Q: The target is the Elongation factor SelB fourth winged-helix domain-containing protein, from unclassified Acidobacteriota. What are the two starting sequences?

Target, which may be one domain of the full protein: MRFLVDGKRLARVGGKWVVHREVLDEIVASLRGWGVESFDVAAFKERFGLTRKLAIPILEWLDSERVTRREGERRRLVRPRPAPTPDA
Binder, the first reference: SMIKKLIKKLKPSMRRIAKDALKDGPLPVEDFYSIMEVTTQVTMAPVAGRAAKIFDKVFEDFSKKNPKKVSLEAGLKFVDDHIKELKKELL

A: Everything that follows is computed: the structures are predicted, and each verdict comes from a model's score for the interface, not from an assay, so real binding is unknown.

Q: Round one tries Ile17Phe/Ile35Val. Binder Ile17, on helix 1, rests against target His20. Binder Ile35, on helix 2, touches target Leu10 and Val18 and pairs backbone to backbone with Val18. What happens?

A: The predicted effect is strongly positive, and both swaps enter the reference. Phe17 now reaches target His20, Glu22 and Val23, while Val35 keeps the backbone pairing and its contact with Val18 but gives up Leu10. The larger aromatic ring probably helps by covering more of the target, though the swaps were not tested apart.

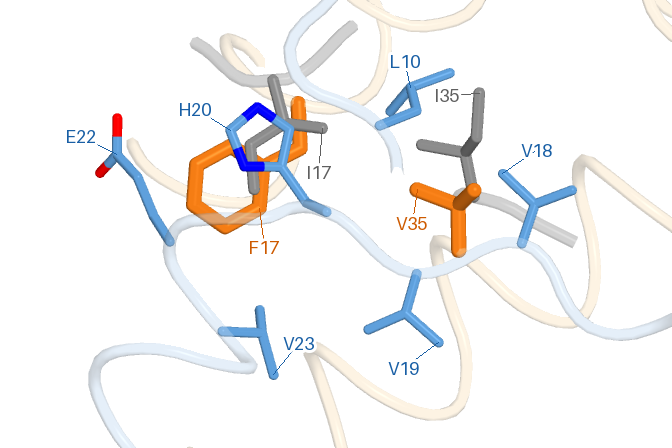
Close-up of Ile17Phe/Ile35Val, with the old side chains gray, the new ones orange, and target Leu10, Val18, Val19, His20, Glu22 and Val23 blue. Throughout, dashed lines are the polar contacts of just the one model drawn; the discussion ignores those that don't recur across predictions.

Q: Next, three helix 2 swaps: Asp31Glu/Gln41Tyr/Val42Ile. Asp31 forms a salt bridge with target Arg12 and touches Val18, Gln41's side chain hydrogen-bonds to the backbone of target Gly49, and Val42 sits against target Val23 and Ile27. Does the trio help?

A: No, predicted affinity falls sharply, and the reference stays put. Glu31 keeps Arg12 and adds target Arg2, and Ile42 adds Glu26 and Phe48. Tyr41, however, trades the Gly49 hydrogen bond for contact with target Leu50 and Leu54. That lost polar bond is the one visible cost, and may be part of the reason.

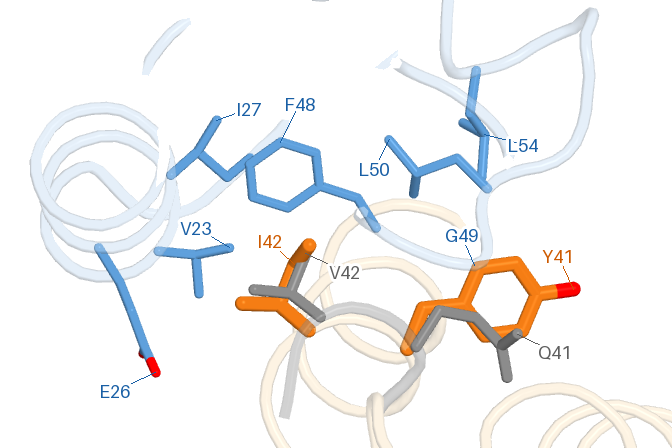
Close-up of Val42Ile and Gln41Tyr, with target Val23, Glu26, Ile27, Phe48, Gly49, Leu50 and Leu54.

Q: What about Lys9Arg/Asp31Phe? Lys9, on helix 1, only grazes target Glu26. Asp31 is still the partner of target Arg12 and a neighbor of Val18.

A: The predicted effect is strongly negative, so neither swap is kept. The model cannot place this variant with confidence, which leaves no new contacts to read. Arg9 preserves the positive charge, so the likelier problem is a bulky, greasy ring replacing a small charged side chain at 31.

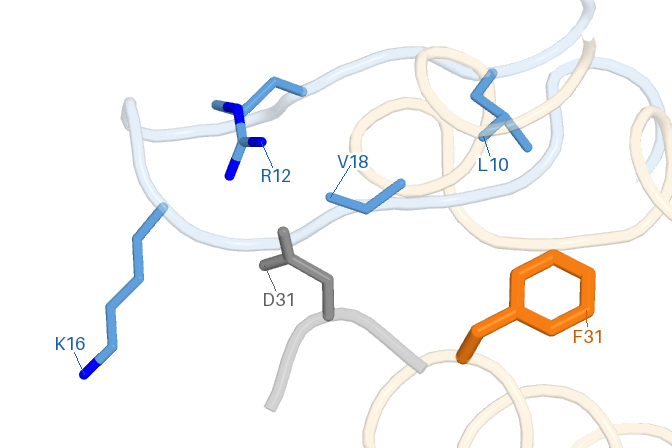
Close-up of Asp31Phe, the variant laid onto the earlier design's pose, with target Leu10, Arg12, Lys16 and Val18.

Q: Round four is Asp20Ser/Glu37Asp. Asp20, on helix 1, lies against target Arg9 and His20 and hydrogen-bonds to His20. Glu37, on helix 2, makes only slight contact with target Leu54.

A: Predicted affinity drops a long way, and the reference is unchanged. Ser20 keeps the hydrogen bond to His20 but loses the broader contact, and Asp37 stays marginal, near target Lys53 and Leu54. Elsewhere, binder Thr39 loses Val23, Ala45 loses Phe48, and Gln41's bond moves from the Gly49 backbone to that of Thr51, while Tyr33 gains a hydrogen bond to Lys53. Losing a negative charge beside Arg9 may contribute.

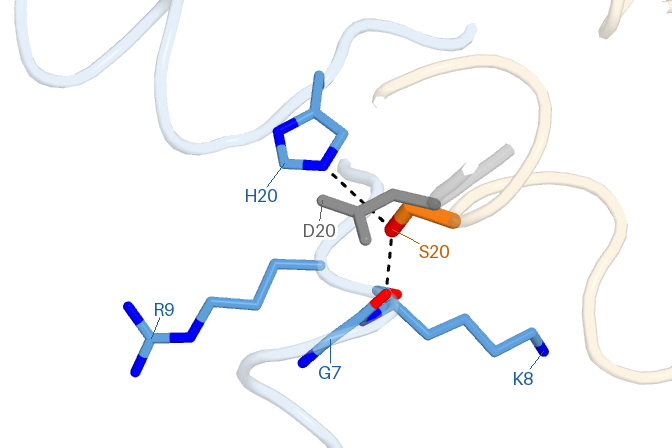
Close-up of Asp20Ser, with target Gly7, Lys8, Arg9 and His20.

Q: Now Thr39Phe/Gln41Tyr, both on helix 2. Thr39 touches target Val23, and Gln41 holds the Gly49 backbone through its side chain.

A: Again the predicted effect is strongly negative, and the reference stands. Phe39 still meets only Val23, so its extra size gains no new partner. Tyr41 once more swaps the Gly49 hydrogen bond for Leu50 and Leu54. Losing that polar link is a plausible cause, but the pair was not separated.

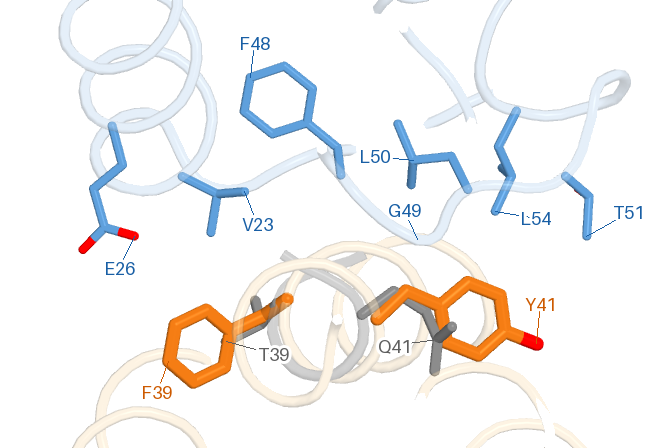
Close-up of Gln41Tyr and Thr39Phe, with target Val23, Glu26, Phe48, Gly49, Leu50, Thr51 and Leu54.

Q: Then Asp24Ile/Val38Thr. Asp24 sits in a loop with no steady target contact, while Val38, on helix 2, nestles against target Val19 and Leu54.

A: Predicted affinity falls heavily, and the reference holds. The variant has no reliable placement, so its contacts cannot be compared. A likely factor is Thr38, which brings a polar group to a spot where the target offers nonpolar side chains.

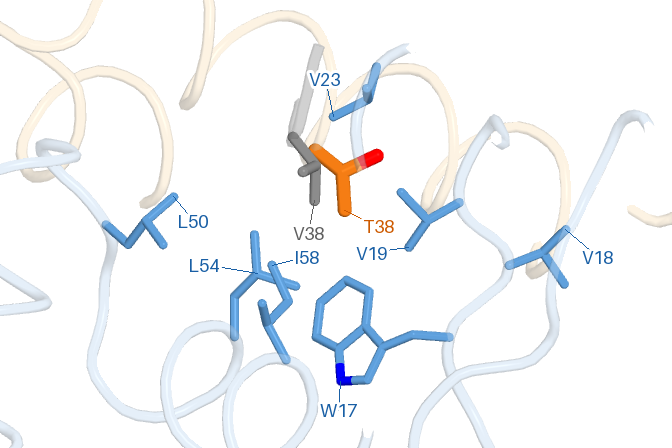
Close-up of Val38Thr, with target Trp17, Val18, Val19, Val23, Leu50, Leu54 and Ile58.

Q: Round seven combines Phe17Tyr/Glu30Asp/Ala48Arg. Phe17 covers target His20, Glu22 and Val23. Glu30, on helix 2, has no steady contact, and Ala48, on helix 3, touches target Gly49.

A: The result is a large predicted loss, so the trio is dropped. Yet Tyr17 keeps all of Phe17's contacts and adds a hydrogen bond to Glu22, and Arg48 reaches Leu50 as well as Gly49. Asp30 still touches nothing. The visible loss is binder Gln41's hydrogen bond to the Gly49 backbone, which hardly seems enough to explain so large a fall.

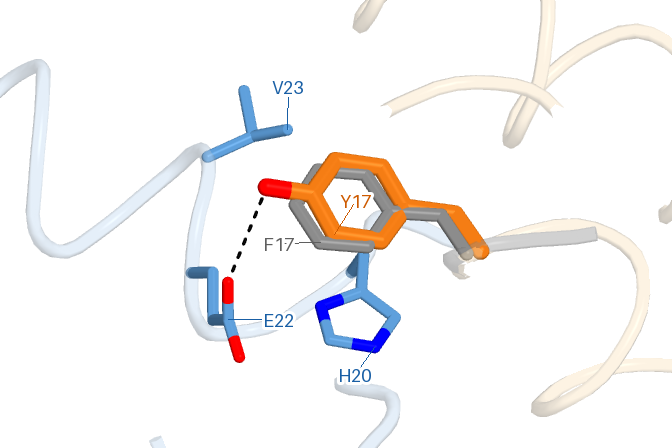
Close-up of Phe17Tyr, with target His20, Glu22 and Val23.

Q: Phe17Leu/Ala21Pro keeps to helix 1. Phe17 has the same three neighbors, and Ala21 sits against target Leu10. How does it fare?

A: Badly: the predicted effect is strongly negative, and the reference remains. Leu17 loses Val23, while Pro21 still meets Leu10. Asp20's contact with His20 and Thr39's with Val23 disappear, and Gln41 shifts from the Gly49 backbone to that of Thr51. New links from binder Tyr33 and Glu37 to target Lys53 do not compensate. Proline generally fits poorly inside a helix, which may matter here along with the lost ring.

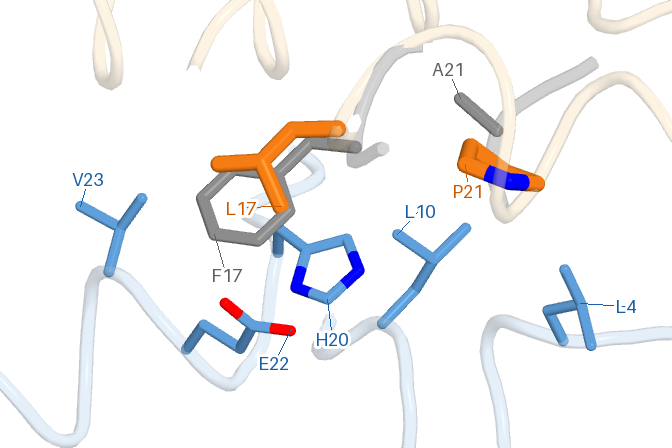
Close-up of Phe17Leu/Ala21Pro, with target Leu4, Leu10, His20, Glu22 and Val23.

Q: Round nine is Phe17His/Ala21Val/Glu37Asn. The old contacts are as before: Phe17 on His20, Glu22 and Val23, Ala21 on Leu10, and Glu37 just brushing Leu54.

A: Predicted affinity falls steeply, and nothing is carried forward. His17 hydrogen-bonds to His20 and Glu22 but no longer reaches Val23. Val21 and Asn37 keep their old neighbors. Asp20 gains a salt bridge with target Arg9 and Gln41 touches Leu50, but Asp31's salt bridge with Arg12, Gln41's bond to the Gly49 backbone and Ala45's contact with Phe48 are lost. A smaller, more polar ring at 17 probably suits Val23 less well.

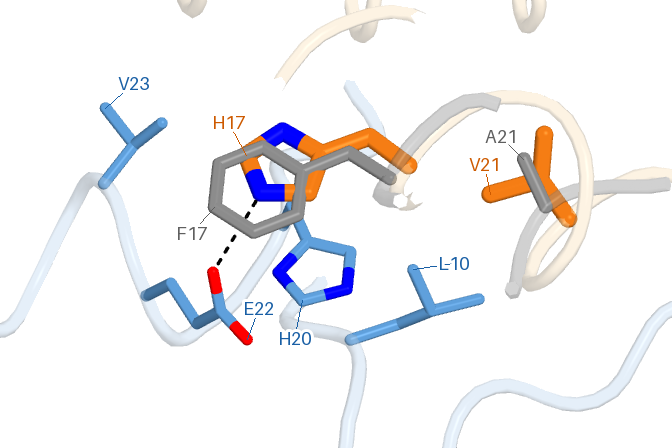
Close-up of Phe17His/Ala21Val, with target Leu10, His20, Glu22 and Val23.

Q: And Asp20Trp/Glu30Gln? Asp20 touches target Arg9 and His20 and hydrogen-bonds to His20. Glu30 has no steady partner.

A: The predicted effect is strongly negative, leaving the reference as it was. No trustworthy placement emerges, so new contacts cannot be described. Trp20 is far bulkier than Asp and carries no negative charge to face Arg9, a likely handicap.

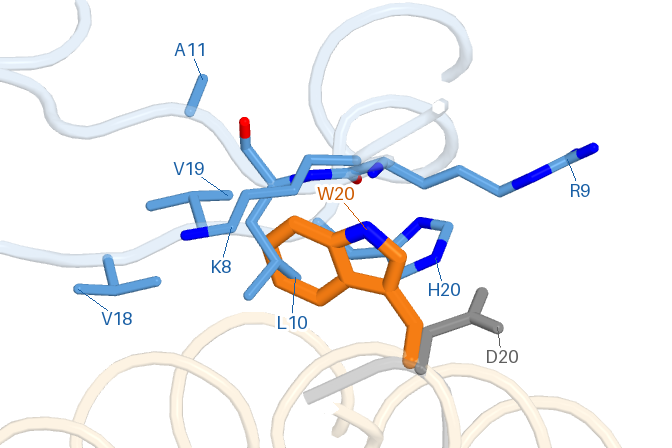
Close-up of Asp20Trp, the variant laid onto the earlier design's pose, with target Lys8, Arg9, Leu10, Ala11, Val18, Val19 and His20.

Q: Arg16Tyr/Phe17Ser changes two helix 1 neighbors. Arg16 forms a salt bridge with target Glu22, and Phe17 covers His20, Glu22 and Val23.

A: Predicted affinity collapses, and the reference is kept. The binder is modelled in a different pose, where Tyr16 has no steady contact and Ser17 merely grazes target Leu4. Together the swaps remove a charge that pairs with Glu22 and a large aromatic surface, so the original docking probably loses much of its support.

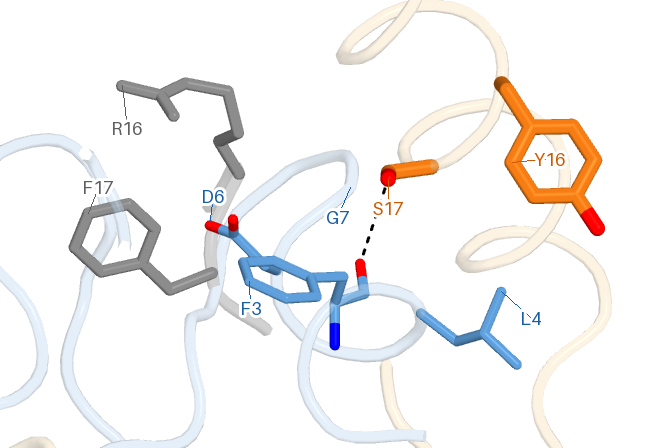
Close-up of Phe17Ser/Arg16Tyr, the old binder laid onto the new pose, with target Phe3, Leu4, Asp6 and Gly7.

Q: Next comes Ala21Met/Ala45Gln. Ala21 rests on target Leu10, and Ala45, in a loop, on target Phe48.

A: The predicted effect is plainly negative, though milder than a collapse, and the reference does not move. Met21 still meets Leu10. Gln45 keeps Phe48, adds Arg47 and hydrogen-bonds to Arg47's backbone. Lys9 and Asp20 gain salt bridges with target Glu26 and Arg9, while Asp20 loses its contact with His20. On balance the contacts grow, so they do not explain the drop.

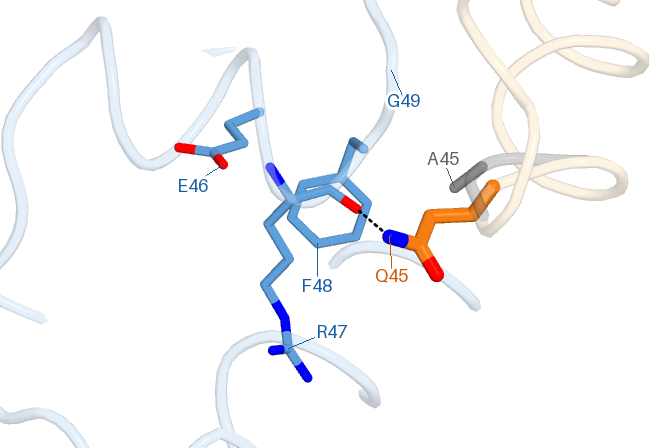
Close-up of Ala45Gln, with target Glu46, Arg47, Phe48 and Gly49.

Q: Asp31Thr/Val38Ile returns to helix 2. Asp31 has its salt bridge with target Arg12 and its contact with Val18, and Val38 sits on Val19 and Leu54.

A: Predicted affinity falls clearly, and the reference stays. Thr31 touches Val18 but cannot form the salt bridge. Ile38 has the same neighbors as Val38, and binder Lys9 picks up a salt bridge with Glu26. The lost charge pair is the visible cost, but this round cannot show whether it or the larger side chain at 38 matters more.

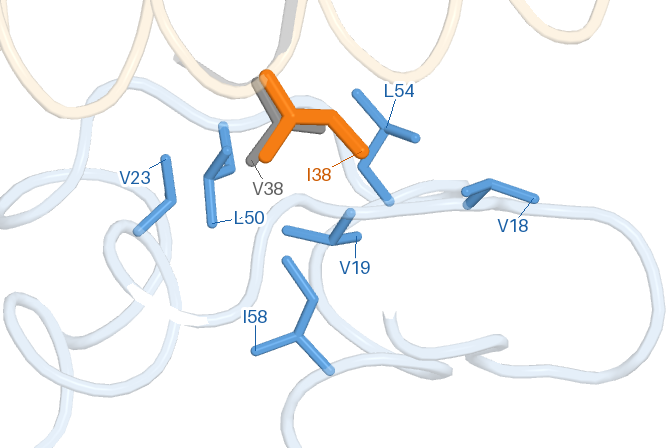
Close-up of Val38Ile, with target Val18, Val19, Val23, Leu50, Leu54 and Ile58.

Q: Now Thr39Tyr/Gln41Leu/Ala48Tyr. Thr39 touches target Val23, Gln41 hydrogen-bonds to the Gly49 backbone, and Ala48 sits against Gly49.

A: A strongly negative predicted effect, with no dependable placement to inspect, so the reference is untouched. Leu41 has no polar group to replace Gln41's hydrogen bond, and two bulky rings arrive at the same time. Either could contribute.

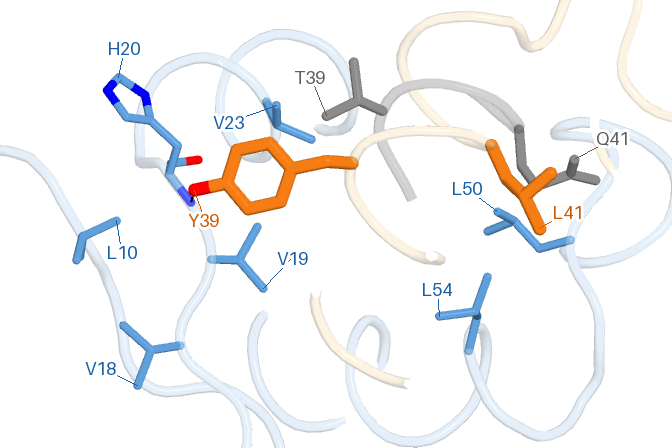
Close-up of Thr39Tyr/Gln41Leu, with target Leu10, Val18, Val19, His20, Val23, Leu50 and Leu54.

Q: Ser13Lys/Tyr33Lys adds two positive charges. Ser13, on helix 1, has no steady contact, whereas Tyr33, on helix 2, lies against target Trp17.

A: Predicted affinity rises, and both swaps join the reference. Lys13 forms a salt bridge with target Glu26, while Lys33 gives up Trp17 and finds no steady partner. The new pairing of opposite charges at 13 is the likelier source of the gain, though the swaps came together.

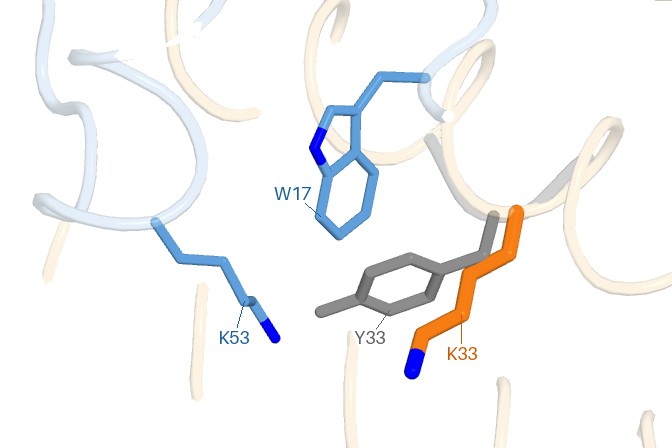
Close-up of Tyr33Lys, with target Trp17 and Lys53.

Q: On that new reference, Phe17Tyr/Gln41Arg/Asp61Glu. Phe17 covers His20, Glu22 and Val23, Gln41 holds the Gly49 backbone, and Asp61, on helix 3, has no steady contact. Does Tyr17 do any better in this company?

A: It does: the predicted effect is positive, and all three swaps are carried forward. Tyr17 keeps Phe17's contacts and adds a hydrogen bond to Glu22. Arg41 retains the Gly49 backbone bond and also lies against Gly49 and Leu50. Glu61 still touches nothing. Ser34 gains contact with Val18, while Glu37 loses Leu54. The added polar reach at 17 and 41 probably helps, but credit cannot be divided.

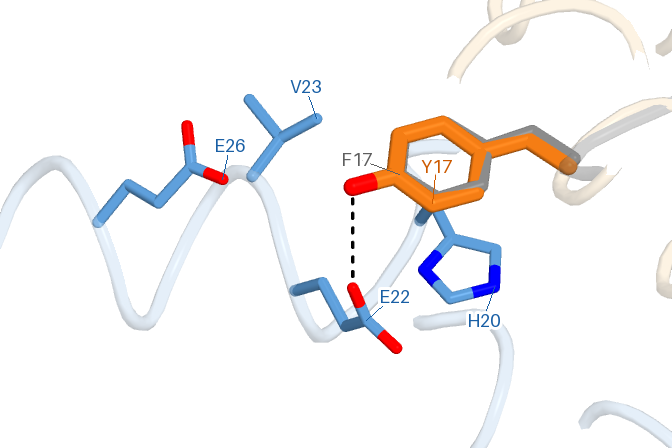
Close-up of Phe17Tyr, with target His20, Glu22, Val23 and Glu26.

Q: Val42Ile/Ala45Leu enlarges two nonpolar side chains. Val42 sits on target Val23 and Ile27, and Ala45 on Phe48.

A: Predicted affinity is essentially level, so the reference keeps Val42 and Ala45. Ile42 adds Phe48, Leu45 adds Arg47, and Glu37 regains Leu54. Against that, Ser34 loses its contact with Val18 and Arg41 its contact with Gly49. Gains and losses may simply offset each other.

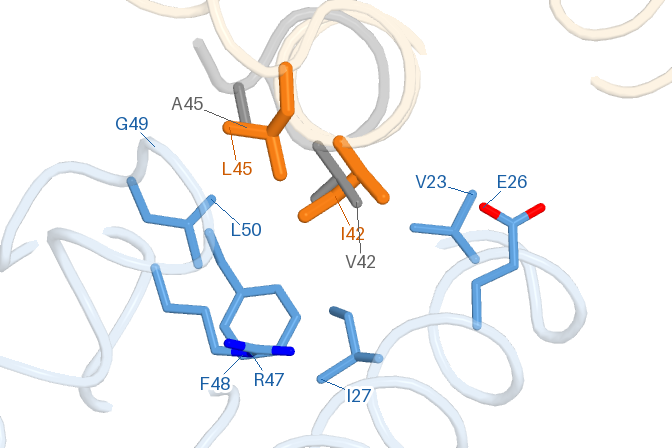
Close-up of Val42Ile/Ala45Leu, with target Val23, Glu26, Ile27, Arg47, Phe48, Gly49 and Leu50.

Q: And Leu22Phe/Asp31Thr? Leu22, on helix 1, has no steady target contact, and Asp31 again has Arg12 and Val18.

A: The predicted effect is close to neutral, and the reference is retained. Phe22 still finds no partner. Thr31 keeps Val18 but loses the Arg12 salt bridge, while Val38 gains Trp17. That salt bridge therefore looks less than essential in this setting.

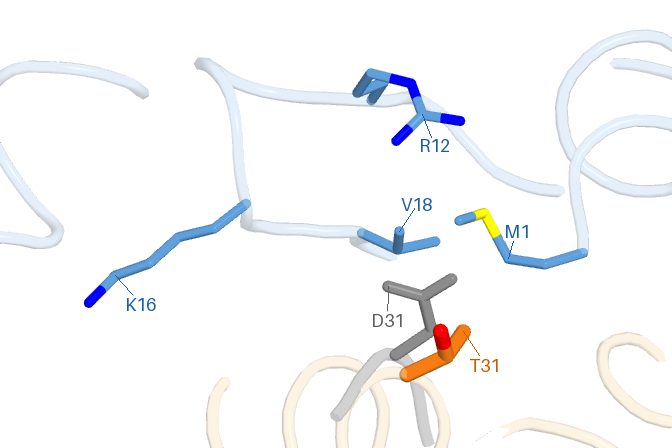
Close-up of Asp31Thr, with target Met1, Arg12, Lys16 and Val18.

Q: Which design finishes as the overall best?

A: The reference set by Phe17Tyr/Gln41Arg/Asp61Glu, predicted to be far better than the start. It differs from the start by Ser13Lys, Ile17Tyr, Tyr33Lys, Ile35Val, Gln41Arg and Asp61Glu.

Final binder: SMIKKLIKKLKPKMRRYAKDALKDGPLPVEDFKSVMEVTTRVTMAPVAGRAAKIFDKVFEEFSKKNPKKVSLEAGLKFVDDHIKELKKELL

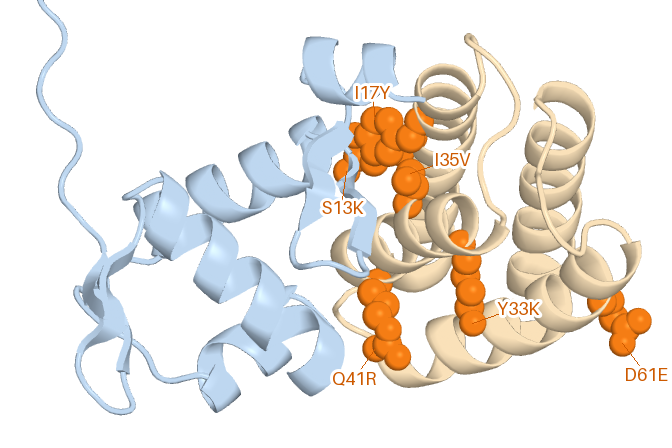
The whole final complex, target pale blue and binder pale orange, with the side chains that differ from the start as orange spheres.

Q: So what does this target want from a binder?

A: On helix 1, the predictions favor a large aromatic at 17, Phe or Tyr, over target His20, Glu22 and Val23; Leu, His and Ser all appear in rounds that fall sharply. Positive charges at 13 and 16 suit Glu26 and Glu22. Asp20 is best kept beside Arg9 and His20, and Ala21 kept small, since Pro, Val and Met all appear in losing rounds.

Q: And on helix 2 and beyond?

A: Position 41 favors a polar side chain that can hold the Gly49 backbone: Gln does so, and Arg also reaches Leu50, while Tyr and Leu coincide with steep losses. Val35 pairs with Val18, where Ser34 also bonds to the backbone, and Val38 suits Val19 and Leu54, with polar Thr a poor prospect. Val42 and Ala45 fit the nonpolar patch around Val23, Ile27 and Phe48, and enlarging both brings no net gain. At 31, Asp pairs with Arg12, but Thr can be tolerated, while Phe is best avoided. Bulky rings at 39 also look unwise. Most swaps were tested in company, so these are leanings, not proofs, and more contacts did not always mean a better prediction.